# Reading an Antibody–Antitoxin Interface

A phenylalanine stands among polar and charged neighbours on a loop near the end of our target, an antitoxin from Microbacteriaceae. The binder is an antibody Fv.

Target sequence: MSNNTQDEPVQDQNSTTENDKVAGILQQQEADLAGHDEAQVLAALRQRFADGGHEVADDVVAEHARRIAGMEPNRFSQE

Starting heavy and light chains: VH: EVQLQESGPSLVKPSQTLSLTCSVTGDSISLRYLSWIRKFPGNKLEYMGYIGLSGGTVYHPSLKSRISITRDTSKNQYYLQLNSVTTEDTATYYCASFLGDVWGAGTTVTVSS VL: DIVLTQSPATLSVTPGDSVSLSCRASQSVSDYLHWYQQKSHESPRLLIKYASELQSGIPSRFSGSGSGTDFTLSINSVETEDFGMYFCQQHKSGHYTFGGGTKLEIK

Co-folded model of the target and the binder:
């Protein structure tokens, strides 16, 4: 769903289209940075949400960053 | 604000498929992974698996051939299907958030003739 | 599989005692180790996340320590409502596991 207020982030996380976009960002972050340092994952995730104009609560972002940092590294992000 | 409730049959016969539903209430389900966990008689917990925001799943290796976790985001519901059950699948089944900070009340399923 | 071994299996104490519960992992889980309490007829309750972070709403008499393979849950001055089962759980790998549990019971 395109946001009719194009310059402002969607604040309501219940929007199915907004949630799909957030989920897509999280999925890409898992592929790119699984197993990386938590601070690196957090910084990257914040940047991707900012670039897409998504408002995700800081504590939710931090929990996902810790989850992704704890995942087994994929072959593109190994040591 | 997030609430989870399991539902489904309390009795299933051996060789049948166990099907459970986790209904989610609250505004933030799309940002959470949903897990299924069961507690056997004797107080042993087993992490059965989870489904992520992308729909990807991770399953316990011993269950991989007979488990399916799915969801319907339009209904805020998650589903557990466990095929070919035996009496060893008798347990209390829980759905929970990925960090386990929110749990359903649990539903007890007995597998018996 | 990462095996989590909890000891002791049962710990009998008097209210007011301080206790420590052990969880040992078969390989490093870094600090991706969580502690849960489960009382009879209740769902598990998260106490400690990431080895040492106290969950919101949990009394400060609970604390966690450790990293890698050796973890401890401590209860300073056990209260009567603390009796029940305690489980550790790791989520370092994609397949998560629980320890076998420690039963905390009144002496």
């Amino acid at each position: 769903m395109s946001n009719n207020t194009q310059d402002e982030p969607v604040q309501d996380q219940n929007s199915t289209t907004e949630n799909d976009k957030v989920a897509g960002i999280l999925q890409q972050q898992e592929a790119d940075l699984a197993g990386h340092d938590e601070a690196q994952v957090l910084a990257a995730l914040r940047q991707r949400f900012a670039d897409g104009g998504h408002e995700v609560a800081d504590d939710v972002v931090a929990e996902h960053a810790r989850r992704i940092a704890g995942m087994e590294p994929n072959r593109f992000s190994q040591e | 604000e997030v609430q989870l409730q399991e539902s489904g049959p309390s009795l299933v016969k051996p060789s049948q498929t166990l099907s459970l539903t986790c209904s989610v209430t609250g505004d933030s389900i799309s940002l959470r992974y949903l897990s299924w966990i069961r507690k056997f008689p004797g107080n042993k917990l087993e992490y059965m698996g989870y489904i992520g925001l992308s729909g990807g799943t991770v399953y316990h290796p011993s269950l991989k051939s007979r488990i399916s976790i799915t969801r319907d985001t339009s209904k805020n519901q998650y589903y557990l299907q466990l095929n070919s059950v035996t009496t060893e699948d008798t347990a209390t089944y829980y759905c929970a958030s990925f960090l386990g900070d929110v749990w359903g009340a649990g539903t007890t399923v007995t597998v018996s003739s | 599989d990462i095996v989590l071994t909890q000891s002791p299996a049962t710990l009998s104490v008097t209210p007011g005692d301080s206790v420590s519960l052990s969880c040992r992992a078969s390989q490093s889980v870094s600090d991706y180790l969580h502690w849960y309490q489960q009382k009879s007829h209740e769902s598990p309750r998260l106490l400690i996340k990431y080895a040492s972070e106290l969950q919101s709403g949990i009394p400060s008499r609970f604390s966690g320590s450790g990293s890698g393979t050796d973890f401890t849950l401590s209860i300073n001055s056990v209260e009567t409502e603390d009796f029940g089962m305690y489980f550790c759980q790791q989520h370092k790998s994609g397949h998560y596991t629980f320890g076998g549990g420690t039963k905390l019971e009144i002496k």

Every structure and binding verdict here is computed, not measured. Each step mutates the parent, meaning the best design so far. Binder residues are marked heavy or light, unmarked residues are the target's, and numbering runs sequentially along each chain.

## The binding loops

Problem 1. The starting design has no reliable pose, so its contacts are unknown. Is binding better after heavy Asp27 to Pro (CDR-H1) and light Glu53 to Gly (CDR-L2)?

Solution. No, it is predicted to be worse. With the pose still uncertain, contacts cannot say why.

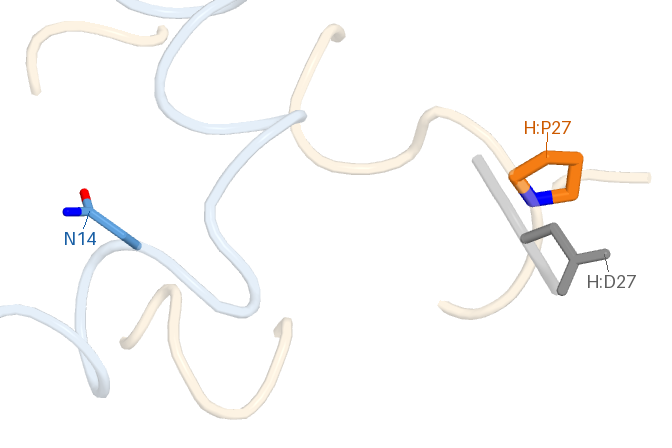
Heavy Asp27 to Pro with Asn14; close-ups show old side chains gray, new ones orange and target residues blue. The close-ups each come from a single predicted structure, whose polar contacts are dashed; some don't hold up in repeat predictions, and the text doesn't count them.

Problem 2. How does heavy Ser30 to Ile with heavy Tyr33 to Pro, both in CDR-H1, rank against the same parent?

Solution. Above it in predicted binding, and both mutations carry forward. A pose emerges with heavy Pro33 against Arg67, while heavy Ile30 makes no lasting contact. Proline may stiffen the loop and suit arginine's aliphatic stem, but neither mutation is tested alone.

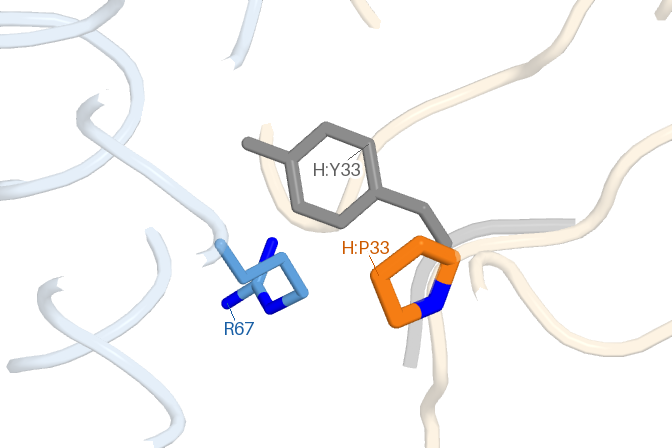
Heavy Tyr33 to Pro beside Arg67.

Problem 3. Heavy Gly52 (CDR-H2) grazes Glu30 and Met71, and light His91 (CDR-L3) grazes Arg66. What happens with heavy Gly52 to Phe and light His91 to Tyr?

Solution. Predicted binding decreases sharply, and no convincing pose remains. Either larger side chain may crowd the interface.

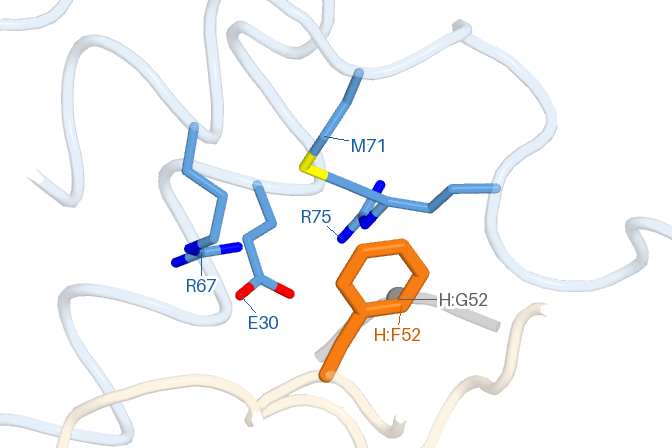
Heavy Gly52 to Phe with Glu30, Arg67, Met71 and Arg75.

## CDR-H2 and its neighbours

Problem 4. Heavy Leu53 lies against Leu26, Gln27 and Arg67, its backbone hydrogen-bonding to Gln27 and Glu30. Heavy Leu99 (CDR-H3) brushes Glu63, and light Tyr32 (CDR-L1) hydrogen-bonds to Glu38. Are heavy Leu53 to Phe, heavy Leu99 to Tyr and light Tyr32 to Phe together a gain or a loss?

Solution. A large predicted loss, with no trustworthy pose. The added bulk or the missing hydroxyl could be responsible.

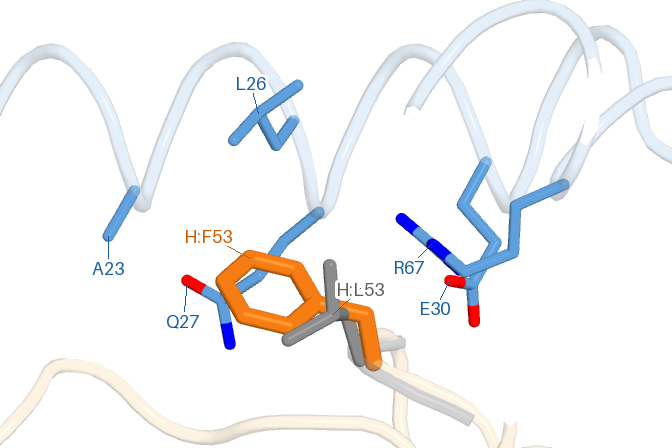
Heavy Leu53 to Phe with Ala23, Leu26, Gln27, Glu30 and Arg67.

Problem 5. Heavy Tyr50 rests on Met71. How does heavy Tyr50 to Pro alter the interaction?

Solution. The modelled interaction is diminished. The pose shifts, and the proline only skims Arg75. Heavy Leu31 gains Val22, heavy Ser54 gains Gln27 and heavy Val58 gains Arg75, but heavy Leu53 leaves Gln27 and the backbone bonds to Glu30 break. In this parent, the gains apparently fall short of the losses.

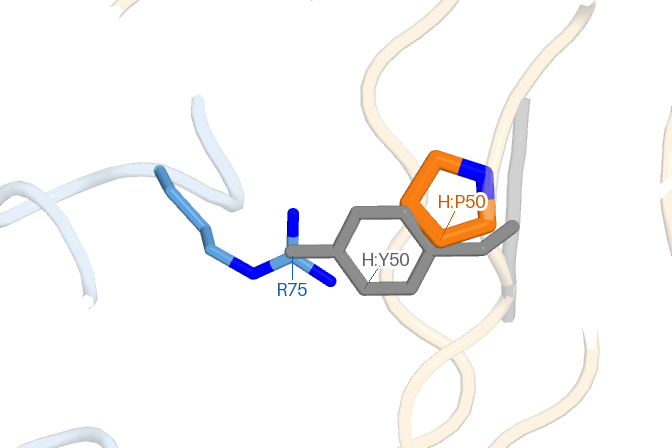
Heavy Tyr50 to Pro beside Arg75.

Problem 6. The parent keeps heavy Tyr50 on Met71 and heavy Leu53 on Leu26, Gln27 and Arg67. Which way do heavy Tyr50 to Trp and heavy Leu53 to Arg shift affinity?

Solution. Steeply downward, by prediction, leaving the pose undefined. A positive charge near Leu26 and Arg67 may fit poorly, as may the larger ring.

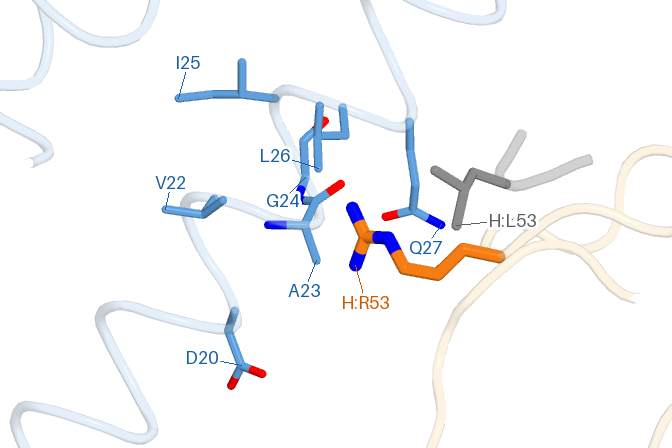
Heavy Leu53 to Arg with Asp20 and the stretch from Val22 to Gln27.

Problem 7. Heavy Leu53 has those same contacts, and light Tyr32 bonds to Glu38. Is binding better after heavy Leu53 to Ile and light Tyr32 to Phe?

Solution. No, it is predicted to be far worse, without a dependable pose. Isoleucine branches closer to the backbone, and phenylalanine lacks the bonding hydroxyl. Either could matter, here as in step 4, which also changes both positions.

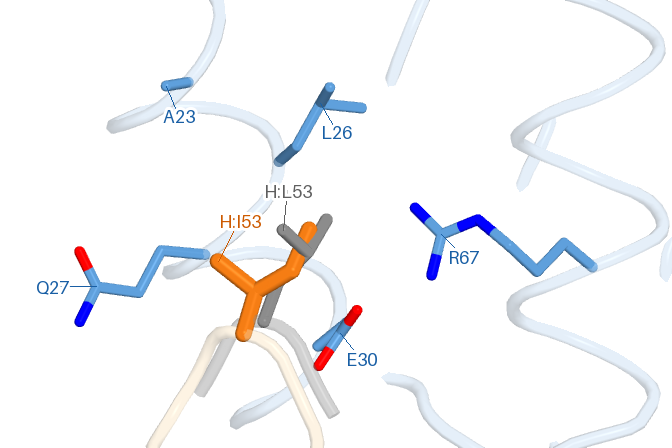
Heavy Leu53 to Ile with Ala23, Leu26, Gln27, Glu30 and Arg67.

Problem 8. Heavy Ser28 (CDR-H1) has no stable contact, heavy Tyr50 meets Met71, and heavy Phe98 (CDR-H3) meets Arg67. How does combining heavy Ser28 to Trp, heavy Tyr50 to Pro and heavy Phe98 to Glu rank?

Solution. Above the parent in predicted binding, so all three stay. In a shifted pose, heavy Pro50 and heavy Pro33 meet Phe76, heavy Leu31 reaches Ala23 and heavy Val58 reaches Arg75, while hydrogen bonds to Glu30 disappear. Heavy Trp28 holds no steady contact. Heavy Glu98 only brushes Arg67, Arg75 and Phe76, though its charge may suit the arginines. Given step 5, the proline's value seems to depend on its companions.

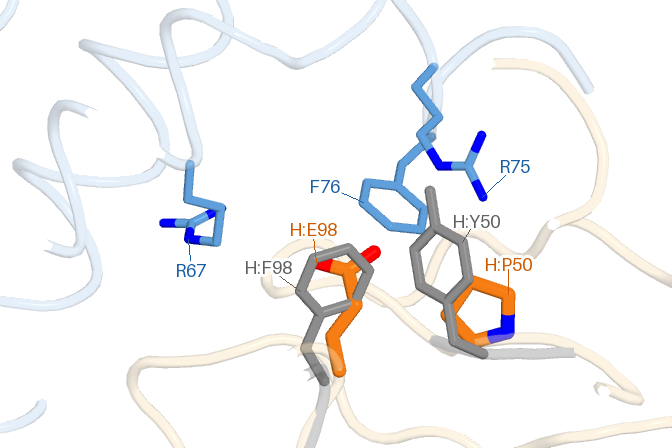
Heavy Tyr50 to Pro and heavy Phe98 to Glu with Arg67, Arg75 and Phe76.

## The target's helices and terminal loop

Problem 9. Light Lys92 (CDR-L3) lightly touches Gly70 and Glu72. What happens with light Lys92 to Leu?

Solution. Predicted binding decreases. Leucine still grazes Glu72, but probably forfeits a loose attraction between opposite charges.

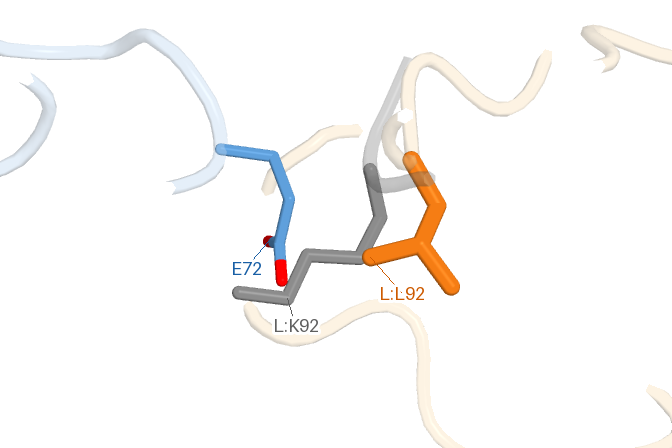
Light Lys92 to Leu beside Glu72.

Problem 10. Heavy Leu53 now leans on Gln27 and bonds to it through the backbone. Is heavy Leu53 to Val a gain or a loss?

Solution. A predicted loss. Valine contacts Ala23, Gln27 and Glu30, and heavy Ser54 gains Gln27, but the backbone bond is gone. Leucine's shape probably seats the loop better, despite touching fewer residues.

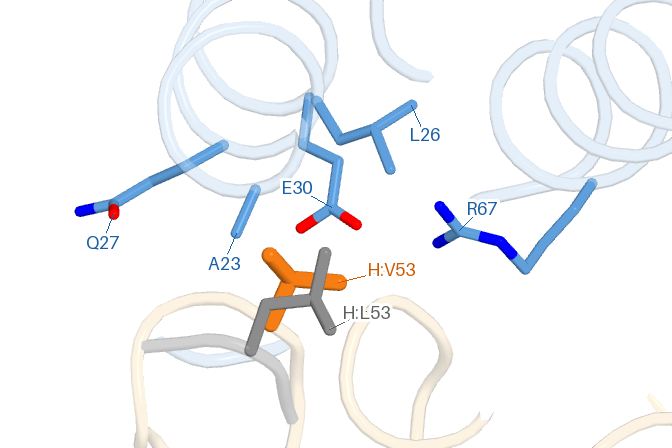
Heavy Leu53 to Val with Ala23, Leu26, Gln27, Glu30 and Arg67.

Problem 11. Heavy Pro33 sits against Arg67 and Phe76. How does heavy Pro33 to Lys alter the interaction?

Solution. The modelled interaction is greatly diminished, and the pose becomes unreliable. This spot likely prefers a compact, rigid residue, and lysine also brings like charge toward Arg67.

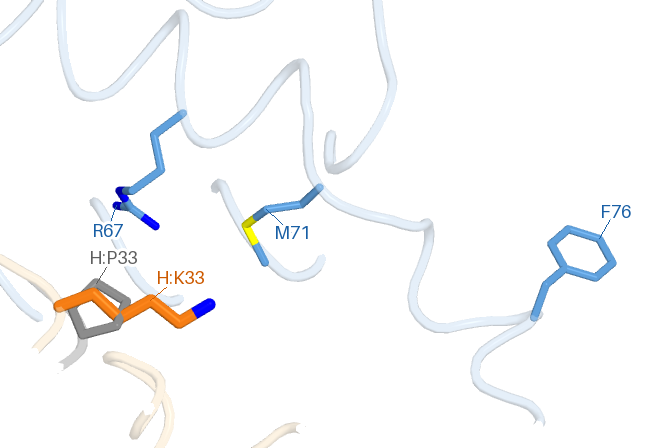
Heavy Pro33 to Lys with Arg67, Met71 and Phe76.

Problem 12. Heavy Gly56 skims Phe76, light Asp31 forms a salt bridge with Arg66, and the backbone of light Gly94 bonds to Glu72 and Arg75. Which way do heavy Gly56 to Tyr, light Asp31 to Glu and light Gly94 to Glu shift affinity?

Solution. Far downward, by prediction, with no credible pose. Replacing either glycine could obstruct a close approach, and the longer acid could misalign the bridge.

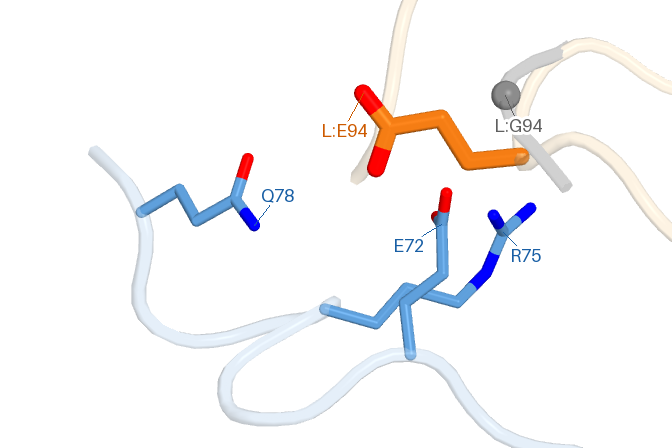
Light Gly94 to Glu with Glu72, Arg75 and Gln78.

Problem 13. Heavy Ile30 brushes Asn19 and Asp20. Light Tyr32 rests on Gly70 and bonds to its backbone, while light Tyr50 (CDR-L2) covers Arg66. Is binding better after heavy Ile30 to Phe, light Tyr32 to Asn and light Tyr50 to Ser?

Solution. No, it is predicted to be worse. None of the replacements holds a contact, and light Asp31 loses its bridge to Arg66, although heavy Trp28 gains Asn19. The small polar residues plausibly cannot span the gap that the tyrosines fill.

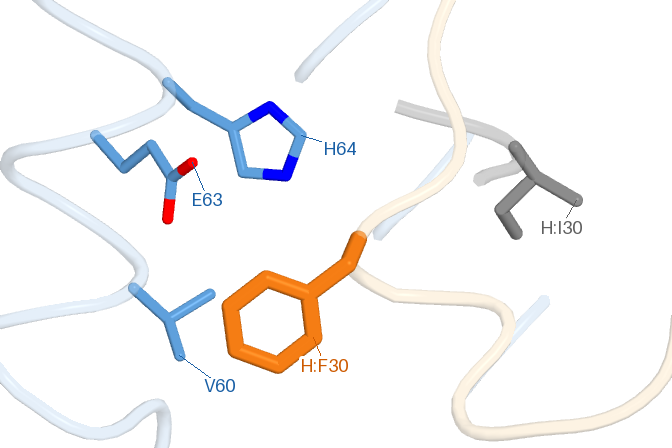
Heavy Ile30 to Phe with Val60, Glu63 and His64.

Problem 14. Heavy Ser54 grazes Gln27 and Phe76, heavy Gly56 grazes Phe76, and light Ser93 lies against Glu72. How does combining heavy Ser54 to Asp, heavy Gly56 to Ser and light Ser93 to Gly rank?

Solution. Far below the parent in predicted binding. Heavy Asp54 meets Gln27, heavy Ser56 meets Phe76 and heavy Tyr47 bonds to Arg75. However, light Gly93 hardly reaches Glu72, heavy Leu31 leaves Ala23 and heavy Pro33 leaves Phe76. The new contacts may come at the cost of CDR-H1's fit.

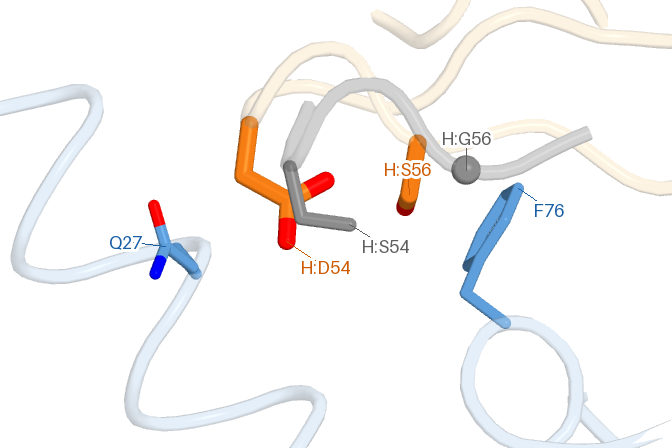
Heavy Ser54 to Asp and heavy Gly56 to Ser with Gln27 and Phe76.

## In and around CDR-H1 and CDR-H2

Problem 15. Heavy Leu34 (CDR-H1) makes no lasting target contact. What happens with heavy Leu34 to Trp?

Solution. Predicted binding increases greatly, and this becomes the parent. The tryptophan also stays off the target, yet heavy Trp28 settles on Asn19 and heavy Ile30 on Asp20 and Ala23, while heavy Pro33 leaves Phe76. The large ring probably supports the loop from within the antibody.

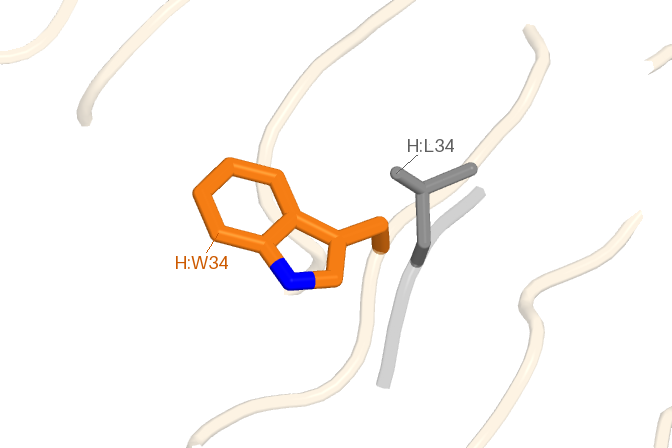
Heavy Leu34 to Trp, with no target residue near enough to draw.

Problem 16. Heavy Pro50 contacts Phe76, and heavy Leu53 contacts Leu26 and Gln27. Are heavy Pro50 to Tyr and heavy Leu53 to Pro together a gain or a loss?

Solution. A large predicted loss. The tyrosine keeps Phe76 and bonds to Arg75, but heavy Pro53 merely skims Glu30 and Arg67. Light Lys49 loses its salt bridge to Glu63. New contacts, including light Tyr32 on Arg66, apparently cannot make up for the lost leucine packing and bridge.

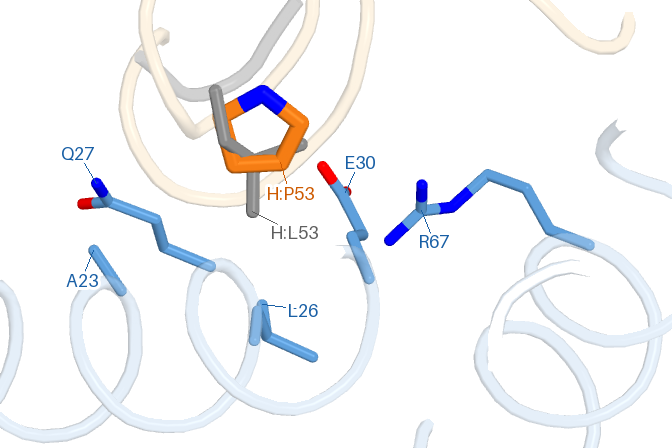
Heavy Leu53 to Pro with Ala23, Leu26, Gln27, Glu30 and Arg67.

Problem 17. Heavy Pro33 meets Arg67, heavy Pro50 meets Phe76, and light Gly94 makes backbone bonds to Glu72 and Arg75. How do heavy Pro33 to Tyr, heavy Pro50 to Arg and light Gly94 to Gln alter the interaction?

Solution. The modelled interaction is greatly diminished. Heavy Tyr33 bonds to Glu30 and touches Arg67, but the other replacements find no steady partner. Heavy Val58 leaves Arg75, and heavy Leu99 and light Lys49 leave Glu63. Larger side chains may push the target's loop away.

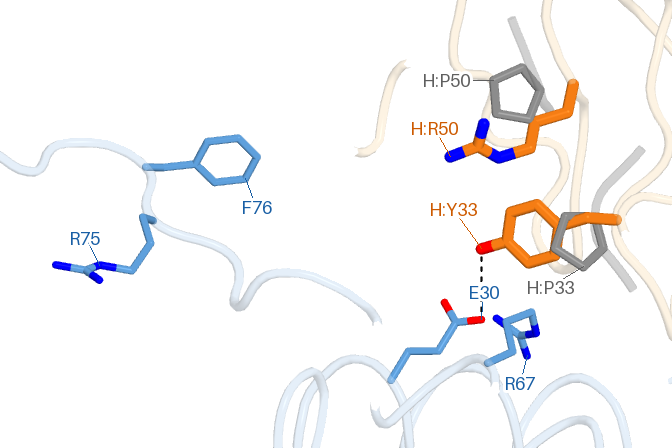
Heavy Pro33 to Tyr and heavy Pro50 to Arg with Glu30, Arg67, Arg75 and Phe76.

## What the target wants

The best design comes from step 15, with a confident modelled interface and predicted binding far above the start. It carries heavy Trp28, Ile30, Pro33, Trp34, Pro50 and Glu98.

Final sequences: VH: EVQLQESGPSLVKPSQTLSLTCSVTGDWIILRPWSWIRKFPGNKLEYMGPIGLSGGTVYHPSLKSRISITRDTSKNQYYLQLNSVTTEDTATYYCASELGDVWGAGTTVTVSS VL: DIVLTQSPATLSVTPGDSVSLSCRASQSVSDYLHWYQQKSHESPRLLIKYASELQSGIPSRFSGSGSGTDFTLSINSVETEDFGMYFCQQHKSGHYTFGGGTKLEIK

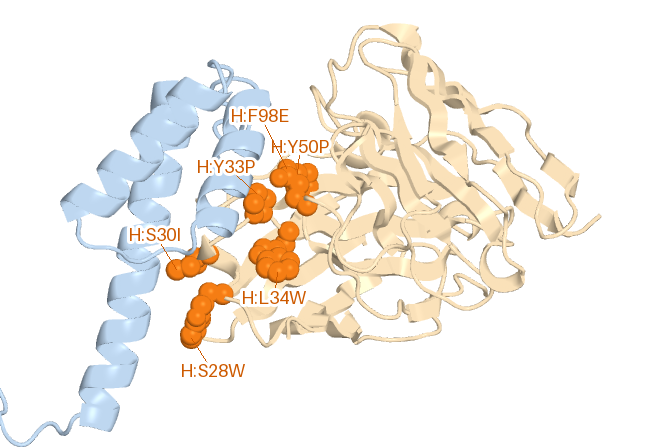
The final complex, with the target pale blue, the binder pale orange and mutated side chains as orange spheres.

The predictions favor nonpolar heavy-chain packing: heavy Trp28, Ile30 and Leu31 along the helix from Asn19 to Ala23, with heavy Trp34 likely bracing them, and heavy Leu53 on Leu26 and Gln27. They favor compact residues elsewhere, with heavy Pro33 at Arg67 and heavy Pro50 and Val58 at Phe76.

In the light chain, they favor complementary charges and tyrosines. Light Asp31 and Glu53 pair with Arg66, light Lys49 pairs with Glu63, and light Tyr32, Tyr50 and Tyr96 combine packing with hydrogen bonds along the stretch from Glu63 to Arg75. Light Gly94 offers its backbone to Glu72 and Arg75.

Single mutations argue against lysine at heavy 33, valine at heavy 53 and leucine at light 92. With less certainty, since they come in combinations, the predictions also disfavor other replacements of heavy Leu53, removing light Tyr32 or Tyr50, and adding side chains at heavy Gly52, heavy Gly56 or light Gly94.